The target is a serine/threonine kinase from Cyanobacteriota.

Target sequence: MSEVVLLSDVGADYTKLRALLVASQWKEADEETGRIMLDIADREKEGYLDSDAIKKFPCTDLRTLDELWVGYSKGQFGFSVQRRIYEEVGKDFTKMCDRIGWRQAGNWLNYSSLIFDTNAPLGHLPGGGWIGSFSGLGGIGVMSSWWYSYLASRLEKCNI

Starting nanobody, numbered sequentially along the chain: QVQLVETGGGLVQPGGSLRLSCTASGFTVSKSLMNWVRQAPGKGLEWLSGIEARNGNTYYADSVKGRFTISRDNAKNTLYLQMNSLQPDDTAVYFCAKVVFREDDSGGYYNPKFYWGQGTQVTVSS

Folding the sequences together gives this model.
């Protein structure tokens, strides 16, 4: 597998994330992805990306994150994989989550119930649980739906 | 210490209105992601509405959009839920909730913690 090129508009360091993905440490890679995104957006204190942060997230960095996940999961995971599924189901977040396994038998999964393995559904990771998830409240779909619509829009504008 | 006290519940007829209040201490409401949730008898928690820290952008579940309005009064450190056109299906205990996605010493970004009060009962009955 060719190495993913680590580009950044803001000097972010992706070497730890790459090492985790190469080692198939999927949970740790998901956590590192969240840390990097919060750091780039200057939202570490808040612990989540608000709508303002998502709308202006650098395209180069979002692409590097996606290429790392797509590349080292052999196309199983990535924001671009999730967005393709989202569009295939008519931009319906609940249906996307049924397809990618964030919702099972009508129930939203907690982050701890995600599958950190390549036998997970297509698009299962990155988990998204580090960004605005309320899976324990039974309402993850509504809260994550608002967040995901901003992310999907940003990915589209970044041509990802 | 984080504390949230919900008030303003009660018995109301269908079509009626109520305004719920949530007074916060130990943190600043305007610097937090704040939410209203409810629990109907024998059911799980249902998220209703949220307001983003600082920018104040608001979001609503489809079941309450157009009927409920979240707001805050930063001078009083208080969150509100204005509920209009109430129906029997709105009968529940209502909680205001602060969500924290990261705590010192807890470690993980993927382990959100919720703080809420004892709740306030809303009963919609003819």
């Amino acid at each position: 597998m060719s190495e993913v090129v680590l580009l950044s508009d803001v000097g972010a360091d992706y070497t730890k994330l790459r090492a985790l993905l190469v080692a198939s440490q999927w949970k740790e890679a998901d956590e590192e992805t969240g840390r990097i995104m919060l750091d780039i957006a200057d939202r570490e204190k808040e612990g989540y990306l608000d709508s303002d942060a998502i709308k202006k997230f650098p395209c180069t960095d979002l692409r590097t994150l996606d290429e790392l996940w797509v590349g080292y999961s052999k196309g199983q995971f990535g924001f671009s994989v999730q967005r393709r599924i989202y569009e295939e189901v008519g931009k319906d977040f609940t249906k996307m989550c049924d397809r990618i396994g964030w919702r099972q038998a009508g129930n939203w999964l907690n982050y701890s119930s995600l599958i950190f393995d390549t036998n997970a559904p297509l698009g299962h990771l990155p988990g998204g649980g580090w960004i605005g998830s309320f899976s324990g409240l039974g309402g993850i779909g509504v809260m994550s739906s608002w967040w995901y619509s901003y992310l999907a829009s940003r990915l589209e504008k970044c041509n990802i | 210490q984080v504390q949230l006290v919900e008030t303003g519940g009660g018995l109301v007829q269908p079509g009626g209105s109520l305004r719920l209040s949530c007074t916060a201490s130990g943190f600043t409401v305007s610097k937090s992601l704040m939410n209203w949730v409810r629990q109907a008898p024998g059911k799980g928690l249902e998220w209703l509405s949220g307001i983003e820290a600082r920018n104040g952008n608001t979001y609503y579940a489809d079941s309450v959009k157009g009927r409920f309005t979240i707001s805050r009064d930063n001078a009083k450190n208080t969150l509100y839920l204005q509920m209009n056109s109430l129906q029997p299906d709105d009968t529940a205990v209502y909680f205001c909730a602060k969500v924290v996605f990261r705590e010192d010493d807890s470690g993980g970004y993927y382990n959100p913690k919720f703080y809420w009060g004892q709740g306030t009962q809303v009963t919609v009955s003819s």

All structures and effects on binding described here are computed predictions, not measurements.

## Design 1: Y110->N

In the binder's CDR3, Y110 lies against target D30, E31, Y111, G129 and W130, and hydrogen-bonds to W130 and the backbone of D30, E31 and G34. With Y110->N, computed binding is essentially unchanged, and the starting nanobody remains the running best. The asparagine touches target Y111, G128 and G129 and hydrogen-bonds to D30, Y111 and the G129 backbone, which may compensate for the missing ring.

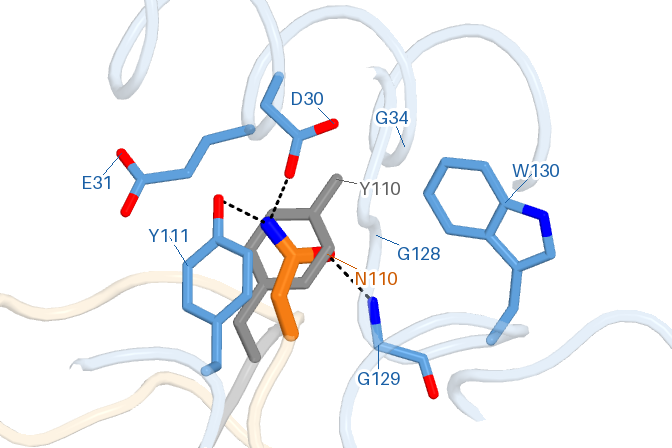
Y110->N near target D30, Y111 and G129, with the old side chain gray, the new one orange and target residues blue. Each close-up shows one of several predicted models, with close polar atoms joined by dashes; the text goes by what most predictions agree on, which may be fewer bonds.

## Design 2: L33->M

L33->M replaces a CDR1 leucine that rests against target Y48, F134 and M143. Computed binding holds steady. The methionine meets target Y48, M143 and W147, while binder F101 picks up target F134, so one set of hydrophobic contacts seems to be traded for an equivalent one.

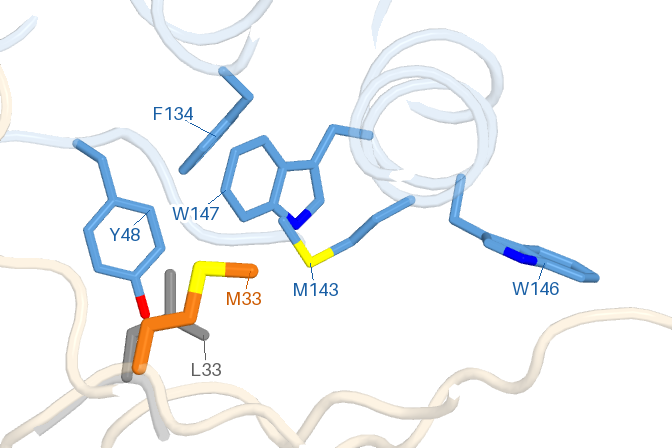
L33->M among target Y48, F134, M143 and W147.

## Design 3: Y110->W

Y110->W enlarges the ring lying between target E31, Y111 and W130. There is no appreciable change in computed binding. The tryptophan covers target E31, G34, Y111 and G128 to W130 without the tyrosine's hydrogen bonds, suggesting that those bonds are dispensable.

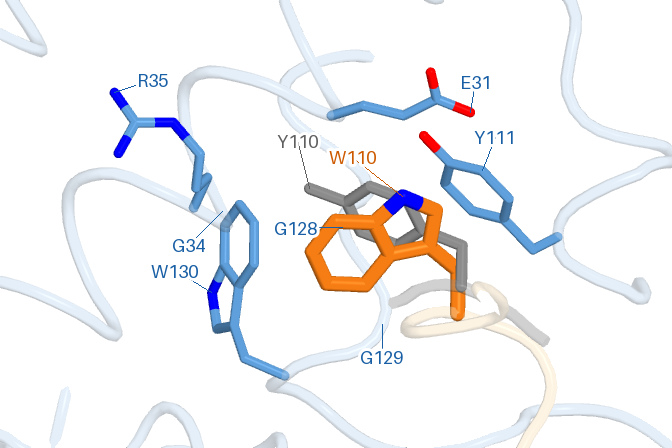
Y110->W beside target E31, G34, Y111 and W130.

## Design 4: F101->P + Y110->L

This design removes two CDR3 aromatics: F101, which contacts target G47, Y48 and G132, and Y110, with its network around target E31 and W130. Computed binding goes down. The proline touches only target E46 and the leucine only E31. The pose also shifts, separating binder E52 from target D50 and breaking the bond from binder N57 to target S51. Losing the phenyl ring or constraining the loop with proline could be responsible, but this design alone cannot separate the substitutions.

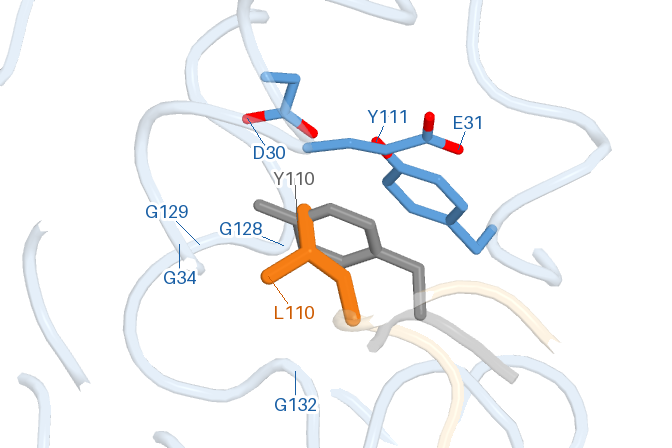
The Y110->L substitution near target D30, E31, Y111 and G129.

## Design 5: E103->Y

E103->Y alters a CDR3 residue with no stable target contact. Computed binding stays about level. Binder F101 gains a contact with target F134, but the tyrosine only grazes target E31 and probably buries too little surface to matter.

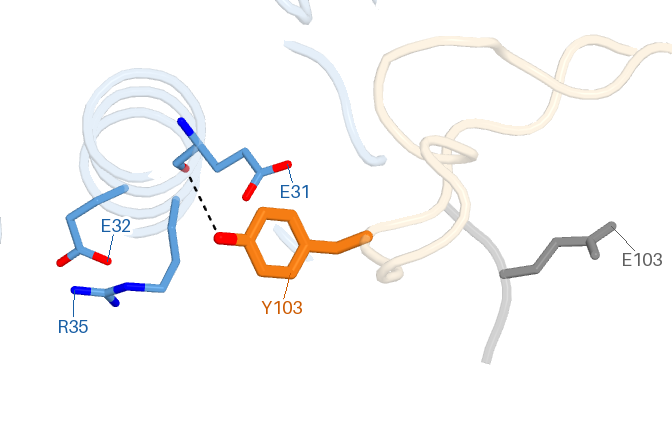
E103->Y near target E31, E32 and R35, with the old binder overlaid on the new pose.

## Design 6: L33->I + N55->R

Here binder L33, which meets target Y48, F134 and M143, changes together with N55, a CDR2 residue hydrogen-bonded to target D52. The pair sends computed binding down. The isoleucine keeps target Y48 and M143, and the arginine forms a salt bridge with D52. However, binder E52 loses target D50, and the hydrogen bonds from binder A53 to target Y48 and from binder Y110 to target D30 disappear. Either the branched isoleucine or the long arginine may disturb its neighbours by more than the charge pair repays.

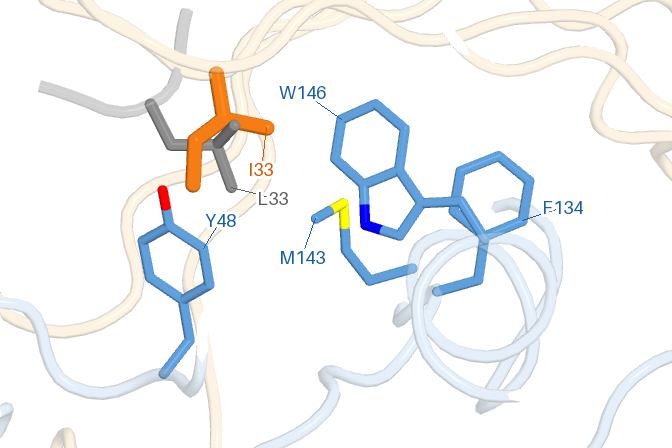
The L33->I substitution among target Y48, F134, M143 and W146.

## Design 7: N55->E + Y59->R

Both substitutions fall in CDR2, where N55 bonds to target D52, and Y59 leans on target W146 and Y150, hydrogen-bonding to the latter. Computed binding goes down. The glutamate brings a negative charge close to target D52, the arginine retains only W146, and binder Y110 loses its bond to the target D30 backbone. Charge repulsion is a plausible cause, although its share is not isolated.

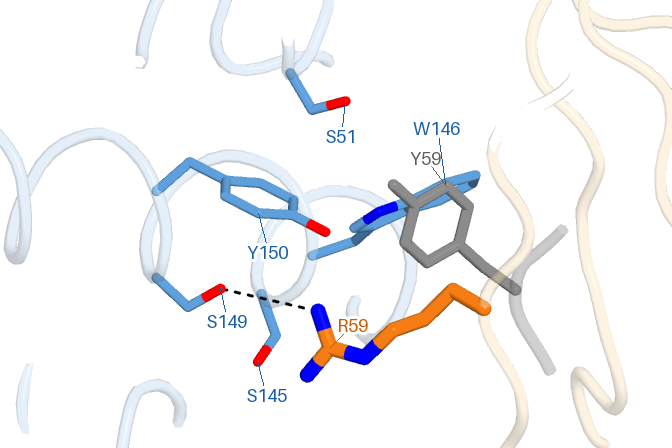
The Y59->R substitution beside target S51, W146 and Y150.

## Design 8: N55->H

N55->H puts a ring in place of the amide that bonds to target D52. This substitution alone takes computed binding down. The histidine preserves the bond, but binder A53 loses its backbone bond to target Y48, and binder Y109 and Y110 lose packing against target R35 and D30, respectively. The extra bulk appears to be accommodated at the expense of contacts elsewhere.

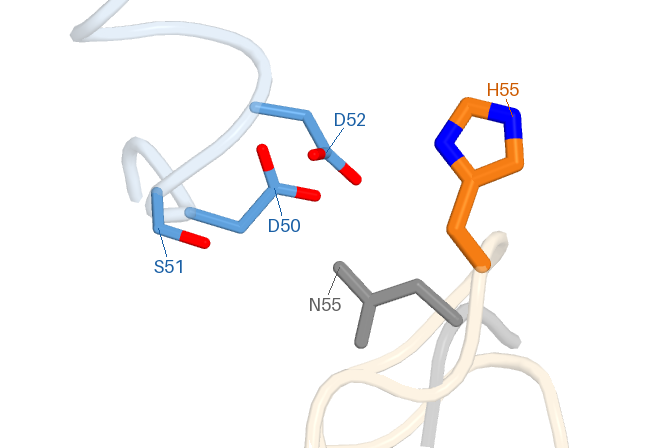
N55->H next to target D50, S51 and D52.

## Design 9: E52->L

Binder E52, in CDR2, sits against target D50 and hydrogen-bonds to both the side chain and the backbone of target S51. With E52->L, computed binding goes down sharply. No reliable pose emerges, so the leucine's contacts cannot be assigned. A carboxylate is well suited to accepting bonds from a serine and its backbone amide at the start of a helix. Leucine can accept neither, and the binder probably loses an anchor.

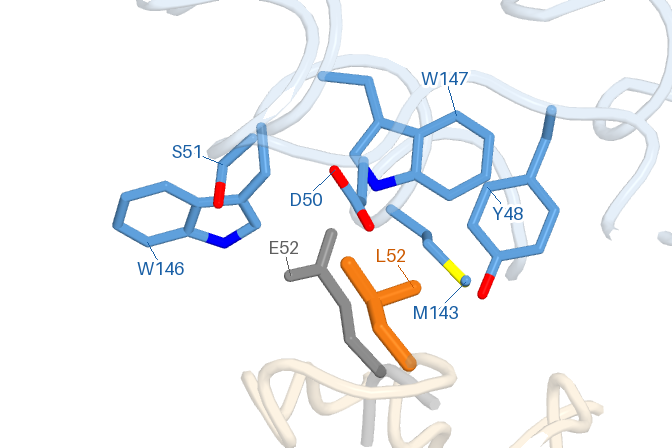
E52->L with target D50, S51, W146 and W147.

## Design 10: F114->Y

F114->Y adds a hydroxyl to a CDR3 ring resting on target L137. Computed binding is much as before. The tyrosine keeps L137 and reaches target G136, while binder R102 gains target G47 and binder Y110 loses packing with target D30. The ring common to both residues probably supplies what this site needs.

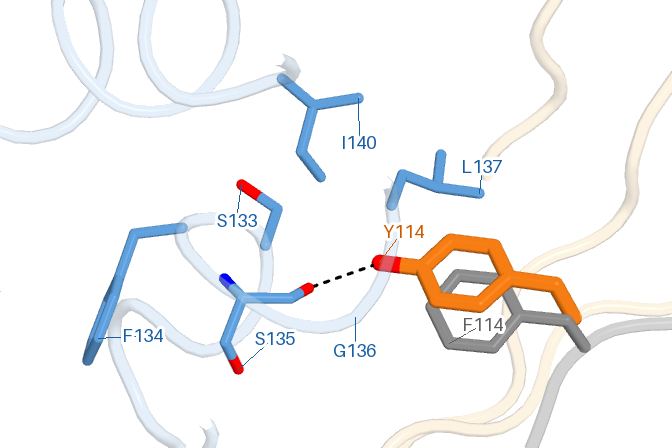
F114->Y near target G136, L137 and I140.

## Design 11: Y110->L

Y110->L, now on its own, removes the tyrosine that bonds to target W130 and the backbone around E31. It leaves computed binding about the same. The leucine makes no lasting target contact, although binder R102 gains one with target G47. The tyrosine's extensive network thus seems to contribute little, which points to F101->P as the likelier source of the loss in design 4.

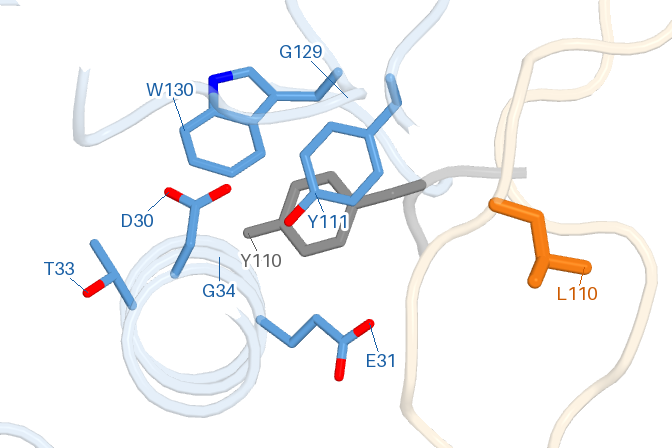
Y110->L with target D30, E31, Y111 and W130.

## Design 12: Y110->I

Y110->I exchanges the same tyrosine, between target E31 and W130, for a beta-branched side chain. Again, computed binding hardly moves. The isoleucine merely brushes target G129, and binder Y109 loses target R35. Since polar, aromatic and aliphatic replacements all fare alike, position 110 appears permissive.

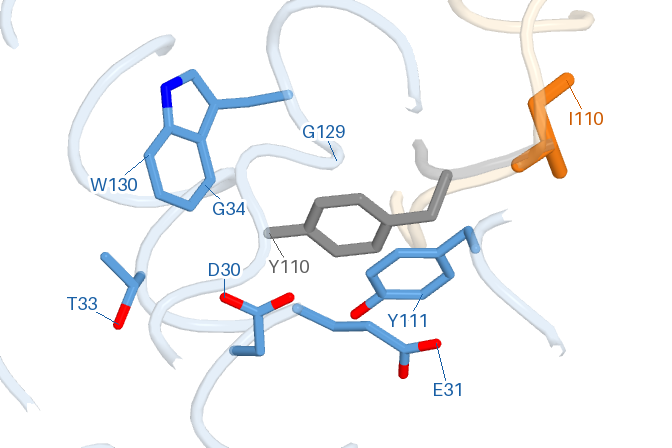
Y110->I with target E31, Y111, G129 and W130.

## Design 13: Y59->N

Y59->N shortens the CDR2 residue that contacts target W146 and hydrogen-bonds to target Y150. Computed binding goes up, and this design becomes the running best. The asparagine keeps only W146. Nearby, binder N57 gains a hydrogen bond to target D52, while binder A53 loses its backbone bond to target Y48. A compact, neutral side chain may let CDR2 settle more favorably than tyrosine does, an advantage the long arginine of design 7 would not share.

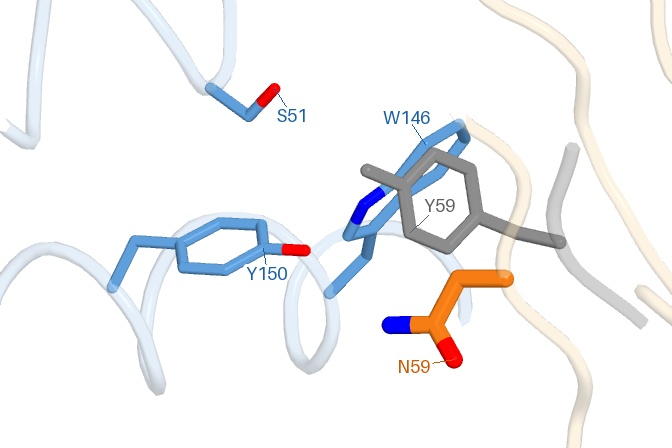
Y59->N beside target S51, W146 and Y150.

## Design 14: L33->F + R102->Y

In the new running best, binder L33 lies against target Y48, W146 and W147, and R102 in CDR3 just reaches target K45. When both become aromatic, computed binding goes down. The phenylalanine adds target M143 to the leucine's partners and the tyrosine skims target E44 and G47, but binder framework residue W47 loses target W146. Crowding around W146 is one possible explanation, though neither substitution is tested alone.

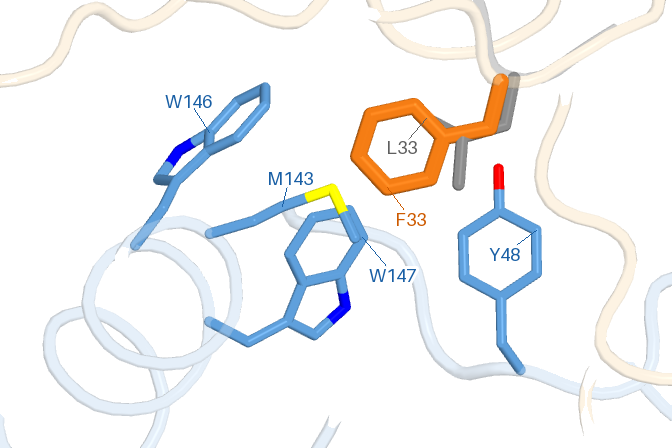
The L33->F substitution among target Y48, M143, W146 and W147.

## Design 15: N59->P + Y109->A

This pair replaces binder N59, which touches target W146, and the CDR3 residue Y109, which lightly contacts target G129. Computed binding moves down, so N59 and Y109 are retained. The proline still meets W146, the alanine has no stable partner, and the bond from binder N57 to target D52 is lost. Proline may distort the CDR2 strand, but removal of the Y109 ring could also contribute.

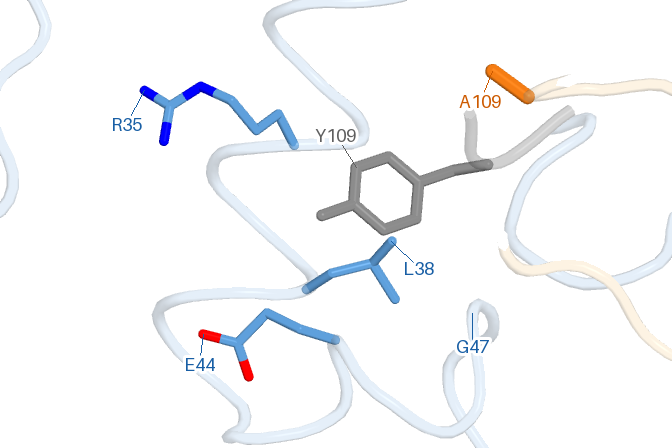
The Y109->A substitution with target R35, L38, E44 and G47.

## Design 16: N55->G

N55->G removes the CDR2 side chain that hydrogen-bonds to target D52. Computed binding goes up, and the substitution joins Y59->N in the running best. The glycine scarcely touches D52, binder R54 gains a contact with target R43, and binder N57 loses its bond to target S51. These contacts do not readily explain the gain. Glycine may relax the CDR2 turn, consistent with the poorer outcomes of all designs carrying larger residues here.

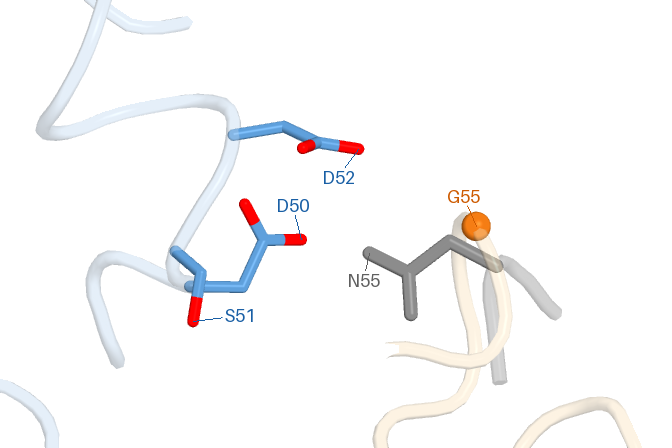
N55->G next to target D50, S51 and D52.

## Design 17: E103->R

E103->R reverses the charge of a CDR3 residue that still has no stable target partner. Computed binding is effectively unchanged, and the substitution is not kept. The arginine likewise finds no partner, which probably explains the lack of effect. Elsewhere, binder P112 gains target S133 and binder Y110 loses target G128.

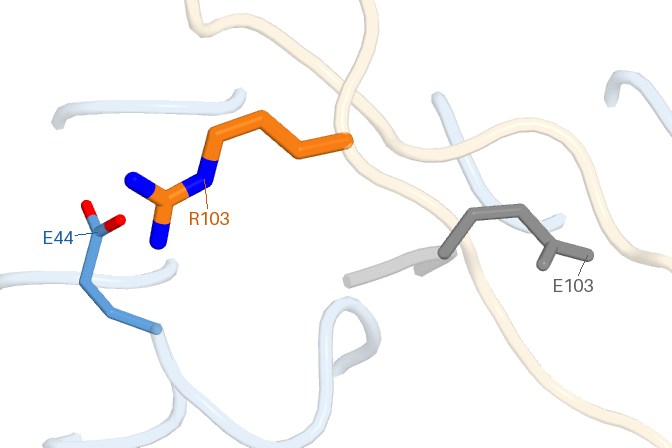
E103->R with target E44, the old binder overlaid on the new pose.

## Design 18: E103->R + N111->G

The same charge reversal is combined with a glycine at binder position 111, also in CDR3. Neither original residue contacts the target steadily. Computed binding goes up, and both substitutions enter the running best. The glycine makes no stable contact, but the arginine now lies against target L38 and G47 and hydrogen-bonds to the backbone of G47 and G129. Binder Y109 gains a backbone bond to target E31 and contacts with target Y111 and G129, as binder Y110 withdraws from target E31 and Y111.

Because E103->R alone is neutral, the glycine may allow the loop to rearrange so that the arginine reaches backbone carbonyls. N111->G is not tested alone, so it could also help independently.

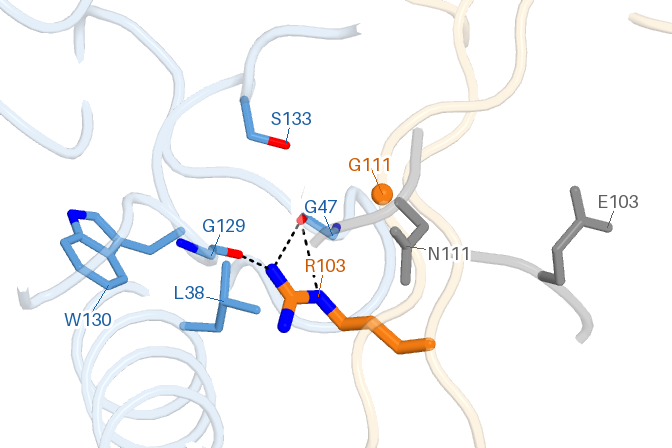
E103->R + N111->G near target L38, G47 and G129, with the old binder overlaid on the new pose.

## What the predictions favor

Design 18 is the best of the series. It carries N55->G + Y59->N + E103->R + N111->G, and its computed binding is far above that of the starting nanobody, with a confidently predicted interface.

Final sequence: QVQLVETGGGLVQPGGSLRLSCTASGFTVSKSLMNWVRQAPGKGLEWLSGIEARGGNTNYADSVKGRFTISRDNAKNTLYLQMNSLQPDDTAVYFCAKVVFRRDDSGGYYGPKFYWGQGTQVTVSS

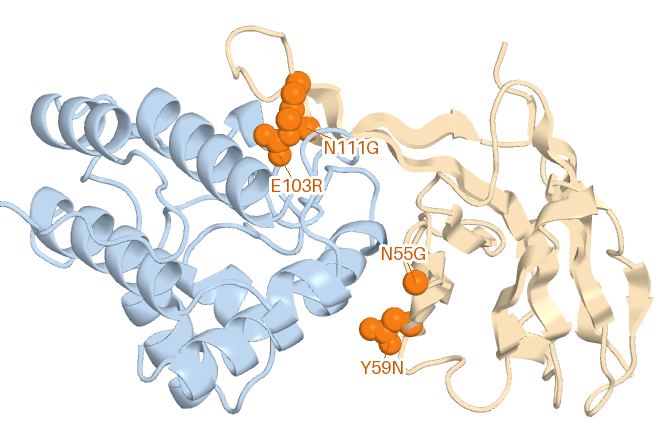
The final complex, with the target pale blue, the binder pale orange and the side chains that differ from the start as orange spheres.

The predictions favor a polar anchor flanked by hydrophobic packing. The clearest preference is for glutamate at binder position 52, which in the final model hydrogen-bonds to target S51 and W147. Beside it, leucine at position 33 (methionine is tolerated in the starting nanobody) and framework W47 cover the target surface formed by Y48, I140, M143, W146 and W147. Aromatic rings at binder positions 101 and 114 extend this packing to target Y48 and L137, respectively.

Around this core, the favored binder residues are compact: glycine at 55, asparagine at 59, and glycine at 111 paired with an arginine at 103 that bonds to the target backbone. Position 110 accepts varied side chains despite its many initial contacts. The predictions argue against a hydrophobic replacement for E52 and against larger residues at 55, even those able to bond to target D52. More tentatively, since the evidence comes from paired substitutions, they also disfavor a negative charge at 55, proline at 59 or 101, and isoleucine or phenylalanine at 33.